Interviewer: The target is a DUF2190 family protein, and the binder is a nanobody.

Target sequence: MPFIRDASFDAALGDVNDGTRIDICSQEPTTYAEATSTYTLGNKTGLTVGAPADRSPSGRKVTVPAITDGSVTGTGTATHWALTNGTDTLYATGALASSQGVTSGNTFTLDAIDIGIADAA

Starting nanobody: EVQLVESGGGLVQAGGSLRLFCAASGFTLSASIMAWLRQAPGKRREWVALILPEDRTHYAKSVKDRFTISRDNAKNTVSLQMNSLKPEDTAIYFCAKITNSQRGGDDSWGQGTQVTVSS

Modelled complex:
Amino acid sequence: MPFIRDASFDAALGDVNDGTRIDICSQEPTTYAEATSTYTLGNKTGLTVGAPADRSPSGRKVTVPAITDGSVTGTGTATHWALTNGTDTLYATGALASSQGVTSGNTFTLDAIDIGIADAA
Amino acid sequence: EVQLVESGGGLVQAGGSLRLFCAASGFTLSASIMAWLRQAPGKRREWVALILPEDRTHYAKSVKDRFTISRDNAKNTVSLQMNSLKPEDTAIYFCAKITNSQRGGDDSWGQGTQVTVSS
């Protein structure tokens, strides 16, 4: 059975919900500048991350929509993604399902990303 | 491999303060969403505090303004400062790393540290 959801928990997911830009990165960024400049190999902007919603079978999430037309801006091996506001704030990072070689000038795709917390076991 | 080890628990009188520590290794602490949770006897675990990248923080209503989550990236530690403790705060406190990977997987948990608040 899931644990009782706390409204402040949804506020934390709402923080991440403000993200509008995702980058694919050659290593895990820890700052906005690392995510969007130092390590970026490509990006997609103008995203709408969905409001917090129930995750089946338990927990809460926000969803970064699937990317079908991301722009590759650098050649290398992408290992991570990073969600930012495109100006100054790093909201979240995570590992890609598998590393991906990319070539500048091409496009990239990503499946939708759920950012969320499972109920405690 | 991710390792989380909590410390700093103990017995404290109501109204007192206590600081918990979580030693973290095996991942980039500053990029992670980290949490403190607690589990009182006979109850489910509940979220207490979260710290997001860029040190953005969130708290459960029951602990807001009394507890402060922080992290020291140079020491790879997450801390929970607990002030104005109440008997209702008695629980095992766990440090957790939240998984944000397309690969999926469970969140990572420490073994916990006991906090007992006497009236």

Where do they meet?

Designer: The site spans the target's helix around Phe9 and Asp15, its strands around Tyr91 and Gly116, and nearby loops. Nanobody numbering is sequential, not by an antibody scheme. All structures and binding effects here are computed rather than measured. Each mutant is built on and compared with the baseline, the best design so far.

Interviewer: Does the nanobody bind better with Leu52Ile + Gln102Leu?

Designer: No, it is predicted to bind worse. In the baseline, Leu52 in CDR2 touches target Asp15, while Gln102 in CDR3 hydrogen-bonds to the target backbone at Ala97 and Asp111. A leucine side chain cannot make such bonds, but the mutant has no reliable pose, and neither mutation can be singled out.

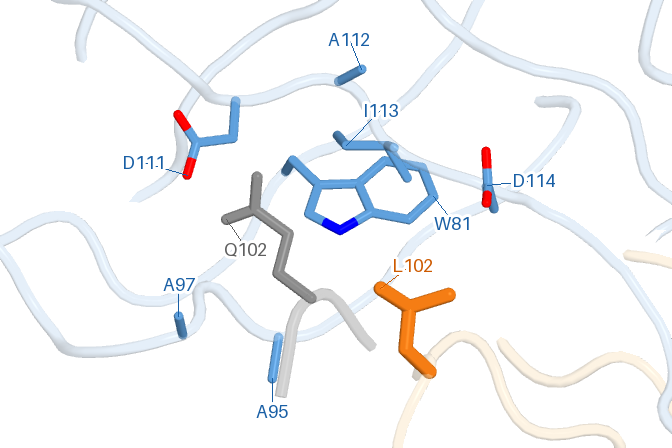
Gln102Leu, overlaid on the baseline pose, with the old side chain gray, the new one orange, and target Trp81, Ala97, Asp111 and their neighbours blue. These views use one predicted model apiece and draw its polar contacts as dashes; the text goes by what most predictions agree on, which may be fewer bonds.

Interviewer: Should His58Ala + Tyr59Phe be considered a downgrade?

Designer: Yes, a predicted downgrade. Binder His58 lies against target Ala12 and hydrogen-bonds to target Asp15. Binder Tyr59 bonds to target Ser8 through its backbone, which phenylalanine retains. That makes losing the histidine the likelier cause, though the mutant's placement is uncertain.

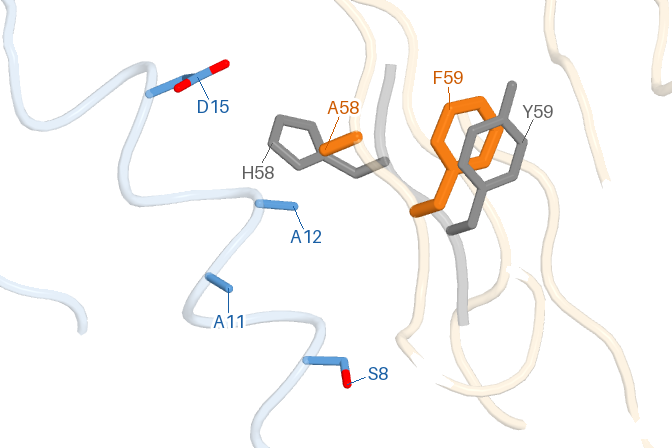
His58Ala + Tyr59Phe beside target Ser8, Ala11, Ala12 and Asp15.

Interviewer: Is Glu54Arg + Gln102Leu a poorer binder than the baseline?

Designer: Yes, far poorer in the prediction. Binder Glu54 accepts a hydrogen bond from the backbone of target Tyr32, a role arginine's side chain cannot fill, and the amide of binder Gln102 goes too. Either loss could matter, and no dependable pose shows the new contacts.

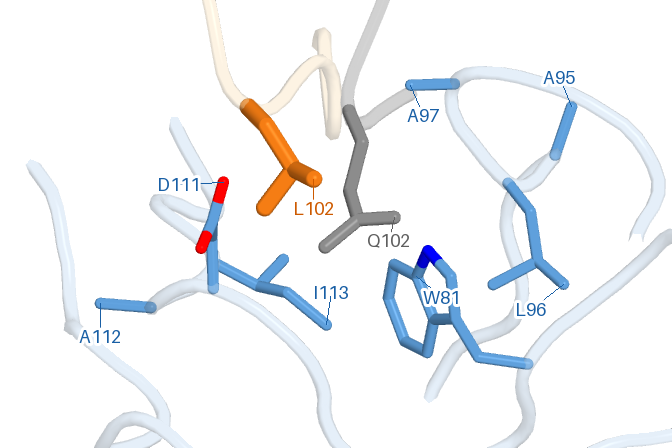
Gln102Leu among target Trp81, Leu96, Ala97, Asp111 and Ile113.

Interviewer: Would an Arg56Ile + Tyr59Trp mutant lose grip?

Designer: Yes, its modelled grip loosens. Binder Arg56 forms a salt bridge with target Asp15 and bonds to the target backbone at Leu90 and Tyr91. Isoleucine offers neither the charge nor the donors. The bulkier tryptophan may also contribute, but this mutant cannot be placed with confidence.

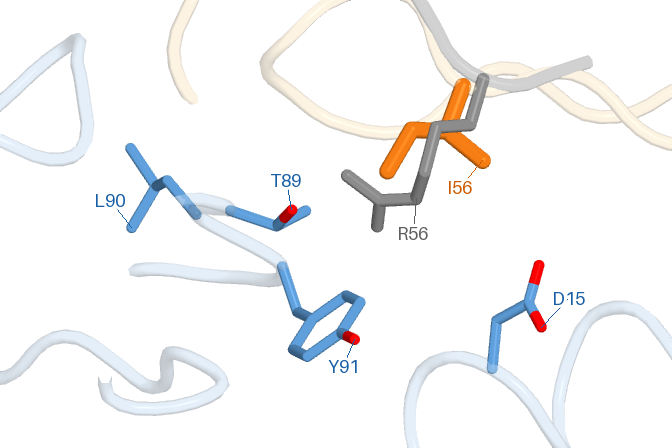
Arg56Ile near target Asp15, Thr89, Leu90 and Tyr91.

Interviewer: Could Leu50Phe + Asn100Ser cost the binder some grip?

Designer: No, the predicted grip tightens, and this becomes the baseline. Binder Phe50 keeps leucine's contact with target Phe9 and also reaches Ala12. Binder Ser100 stays against target Trp81 and adds a hydrogen bond to the backbone of target Thr93. Nearby, binder Thr99 gains a backbone-to-backbone bond with target Gly116, although binder Tyr59 loses its bond to target Ser8. Fuller packing and a better-seated CDR3 may both help, so the credit goes to the pair.

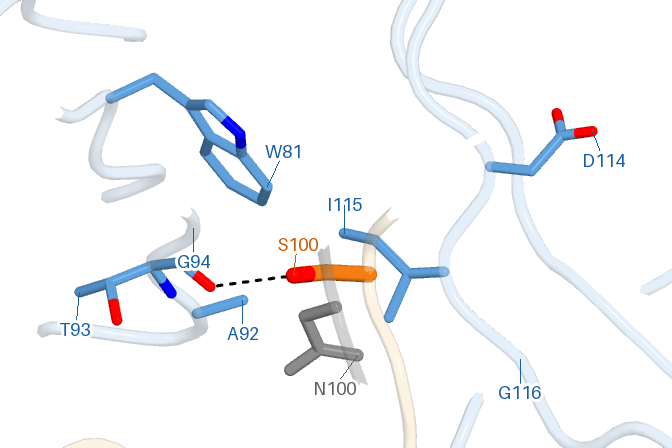
Asn100Ser with target Trp81, Thr93, Ile115 and Gly116.

Interviewer: What is the expected effect of His58Arg + Tyr59Thr?

Designer: Essentially none, so the baseline stays. Binder Arg58 replaces histidine's hydrogen bond to target Asp15 with a salt bridge and bonds to the backbone of target Ala11. Binder Tyr59 only grazes target Ser8, and threonine makes no lasting contact. One partner for the aspartate seems to substitute for another.

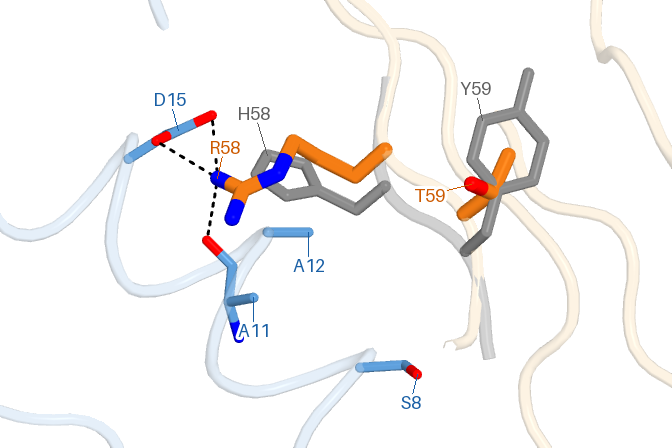
His58Arg + Tyr59Thr beside target Ser8, Ala11, Ala12 and Asp15.

Interviewer: Does the nanobody bind better with Thr99Gly?

Designer: Yes, far better by prediction, and the mutation is carried forward. The backbone bond to target Gly116 remains, while binder Ser100 and Gln102 gain backbone hydrogen bonds to target Trp81 and Ala95, respectively. Some packing elsewhere is lost. With no side chain and more backbone freedom, glycine plausibly lets CDR3 settle against the target's strands.

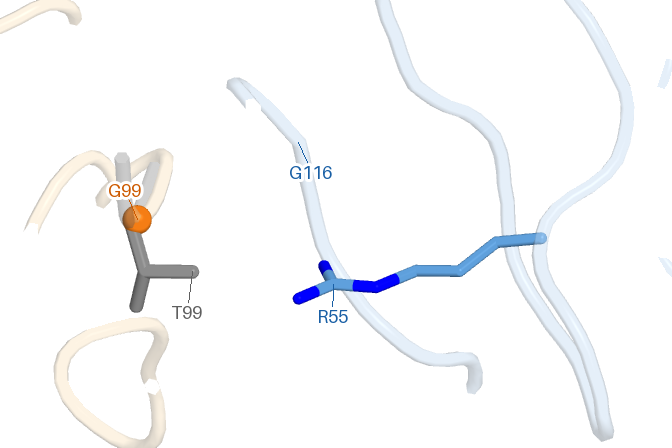
Thr99Gly near target Arg55 and Gly116.

Interviewer: Is Gly99Asn a downgrade from that baseline?

Designer: Yes, a computed downgrade. The backbone bond to target Gly116 disappears, and asparagine only brushes that strand. Binder Ile98 also loses contact with target Ile115, and binder Trp109 with target Ile117 and Ala118. The added side chain appears to disturb the loop's fit.

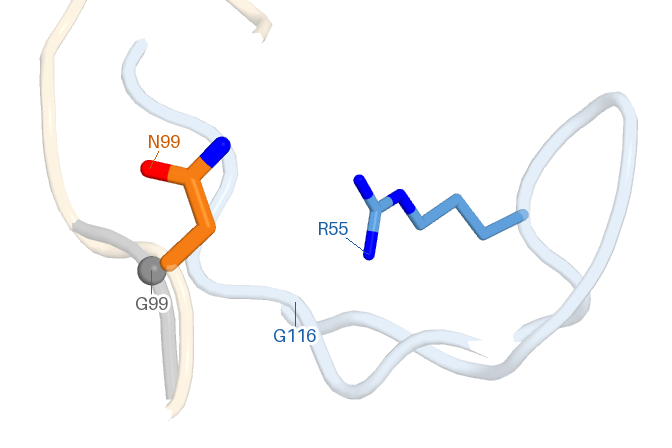
Gly99Asn near target Arg55 and Gly116.

Interviewer: Does Arg56Trp make a poorer binder?

Designer: Yes, it is predicted to be far poorer. Tryptophan still rests on target Thr89, but gives up the salt bridge to Asp15 and the bond to the Leu90 backbone. Binder Leu52 and His58 also lose interactions with that aspartate, suggesting that arginine organizes this patch in a way aromatic bulk cannot.

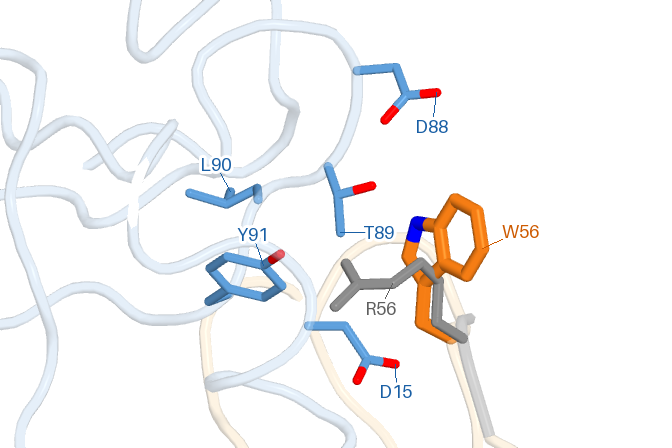
Arg56Trp with target Asp15, Thr89, Leu90 and Tyr91.

Interviewer: If Gln102Phe were made, would it lose grip?

Designer: Yes, its grip is expected to loosen. The ring finds hydrophobic company in target Trp81, Leu96, Leu110 and Ile113, but the hydrogen bonds to the target backbone at Ala95, Ala97 and Asp111 vanish. The packing apparently does not repay the loss of those polar links.

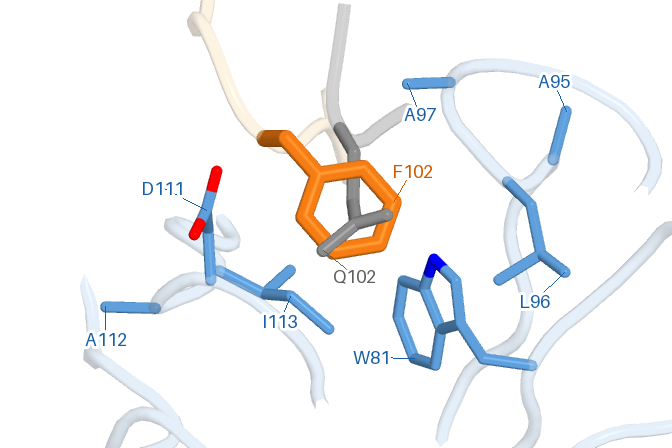
Gln102Phe among target Trp81, Leu96, Ala97, Asp111 and Ile113.

Interviewer: Could Glu54Arg + Gly99Glu cost some grip?

Designer: Yes, the predicted grip loosens greatly. In the baseline, Glu54 touches target Thr31 and bonds to the target's Leu90 backbone, while Gly99 pairs with target Gly116. One mutation reverses a charge and the other adds a charged side chain beside a strand. Without a trustworthy pose, their effects remain unresolved.

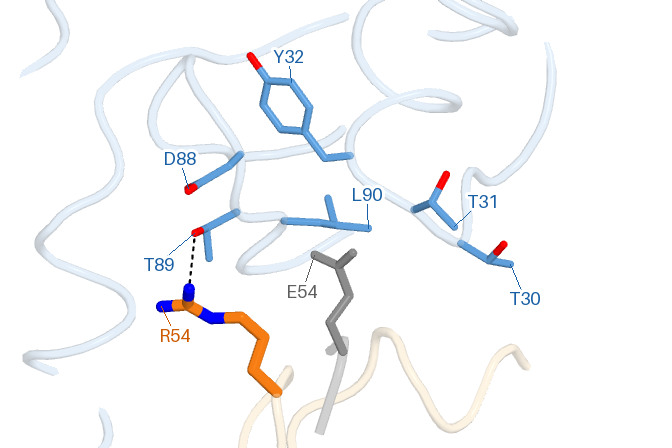
Glu54Arg near target Thr31, Tyr32, Thr89 and Leu90.

Interviewer: Briefly, what should Gly99Arg do to binding?

Designer: It is expected to diminish binding sharply. The backbone bond to target Gly116 survives, but binder Ser100 and Gln102 lose the bonds to target Trp81 and Ala95 that arrived with glycine. The cost of a side chain here seems to spread along the loop.

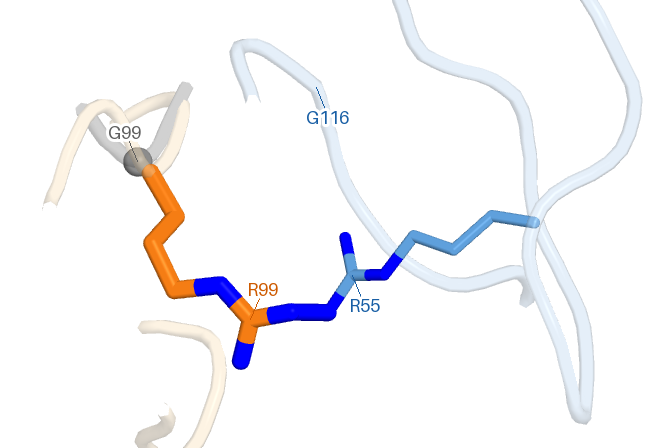
Gly99Arg near target Arg55 and Gly116.

Interviewer: Is binding better with Gly99Thr + Gln102Val?

Designer: No, it is modelled as far worse. Threonine keeps the bond to target Gly116, but binder Ser100 loses its bond to target Trp81. Valine touches target Leu96, Asp111 and Ile113 without glutamine's hydrogen bonds. Since threonine alone already ranks far below glycine, valine's share is unclear.

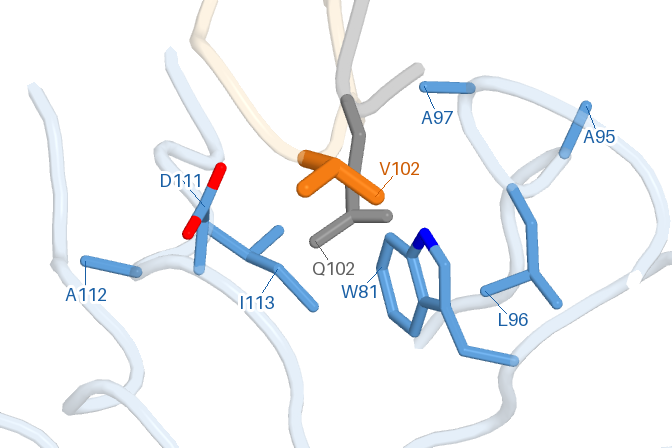
Gln102Val among target Ala95, Leu96, Ala97, Asp111 and Ile113.

Interviewer: Should we count Glu54Val as a downgrade?

Designer: Yes, a large one in the prediction. Valine leans on target Thr89, abandoning glutamate's contact with Thr31 and its bond to the Leu90 backbone. Binder Pro53 and Arg56 also let go of target Leu90. A short nonpolar side chain probably cannot hold CDR2 against these loops.

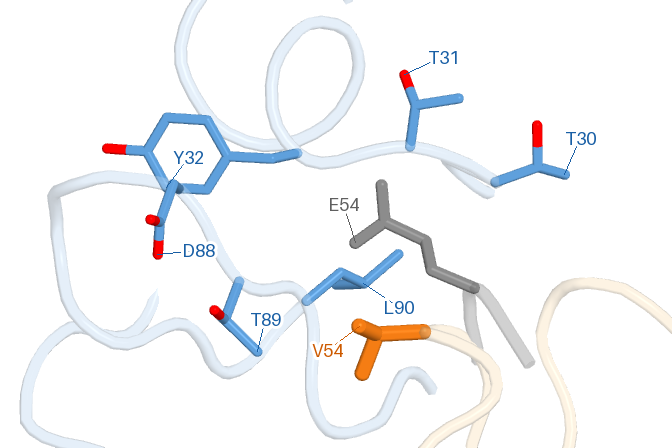
Glu54Val near target Thr31, Tyr32, Thr89 and Leu90.

Interviewer: Is Asp107Arg a poorer binder than the baseline?

Designer: Yes, its computed binding is far poorer. Binder Asp107 in CDR3 sits against target Ile117 and bonds to the backbone of target Ala118, whereas arginine finds no stable partner. Binder Ser100 also loses its bond to target Trp81. Both the extra length and the reversed charge could be responsible.

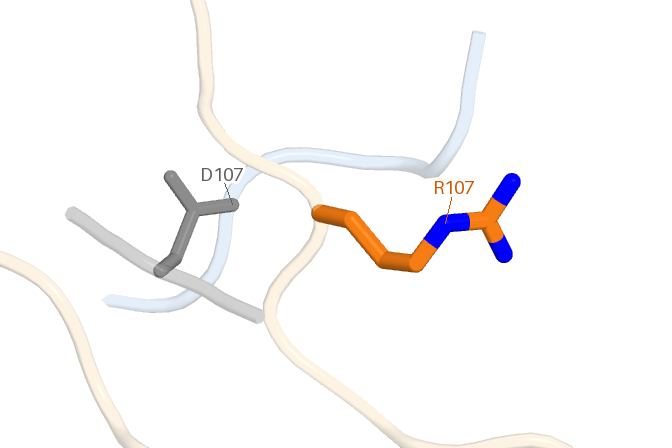
Asp107Arg, with the baseline binder overlaid on the mutant's pose and no target residue close enough to draw.

Interviewer: Would an Ile98Tyr mutant lose grip?

Designer: No, its predicted grip tightens, and it becomes the baseline. This CDR3 position keeps target Gly116 and Ile117 as neighbours and trades target Ile115 for Leu13. The longer aromatic side chain seems to bridge strand and helix. That may outweigh losses elsewhere, including binder Phe50's contact with target Phe9 and binder Glu54's bond to target Leu90.

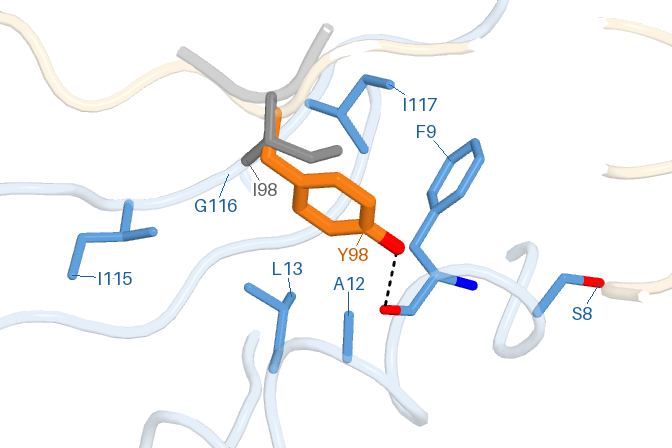
Ile98Tyr with target Phe9, Leu13, Ile115, Gly116 and Ile117.

Interviewer: Which design ranks best overall?

Designer: The one carrying Leu50Phe + Ile98Tyr + Thr99Gly + Asn100Ser. It is predicted to bind far better than the start, with a confidently modelled interface.

Its sequence: EVQLVESGGGLVQAGGSLRLFCAASGFTLSASIMAWLRQAPGKRREWVAFILPEDRTHYAKSVKDRFTISRDNAKNTVSLQMNSLKPEDTAIYFCAKYGSSQRGGDDSWGQGTQVTVSS

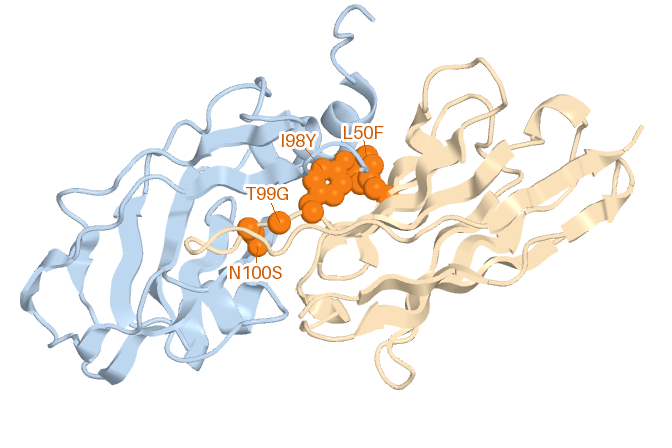
The final complex, with the target pale blue, the binder pale orange and the side chains that differ from the start as orange spheres.

Interviewer: What does this target want from a binder?

Designer: The predictions favor a CDR3 that hydrogen-bonds to the target's backbone. On the binder, that means glycine at 99, the glutamine amide at 102 and aspartate at 107, with tyrosine at 98 reaching the target helix. Aromatic Phe50 and small, polar Ser100 are supported as a pair.

In CDR2, they favor Glu54 against the target's loops and Arg56 paired with target Asp15. Binder position 58 appears to suit a donor to the same aspartate, either histidine or arginine.

The things to avoid are a side chain at binder position 99, a charge reversal at 107, and hydrophobic replacements at 54, 56 or 102. Aromatic rings fare well here where they extend existing nonpolar contacts, and poorly where they replace a side chain's hydrogen bonds or salt bridge.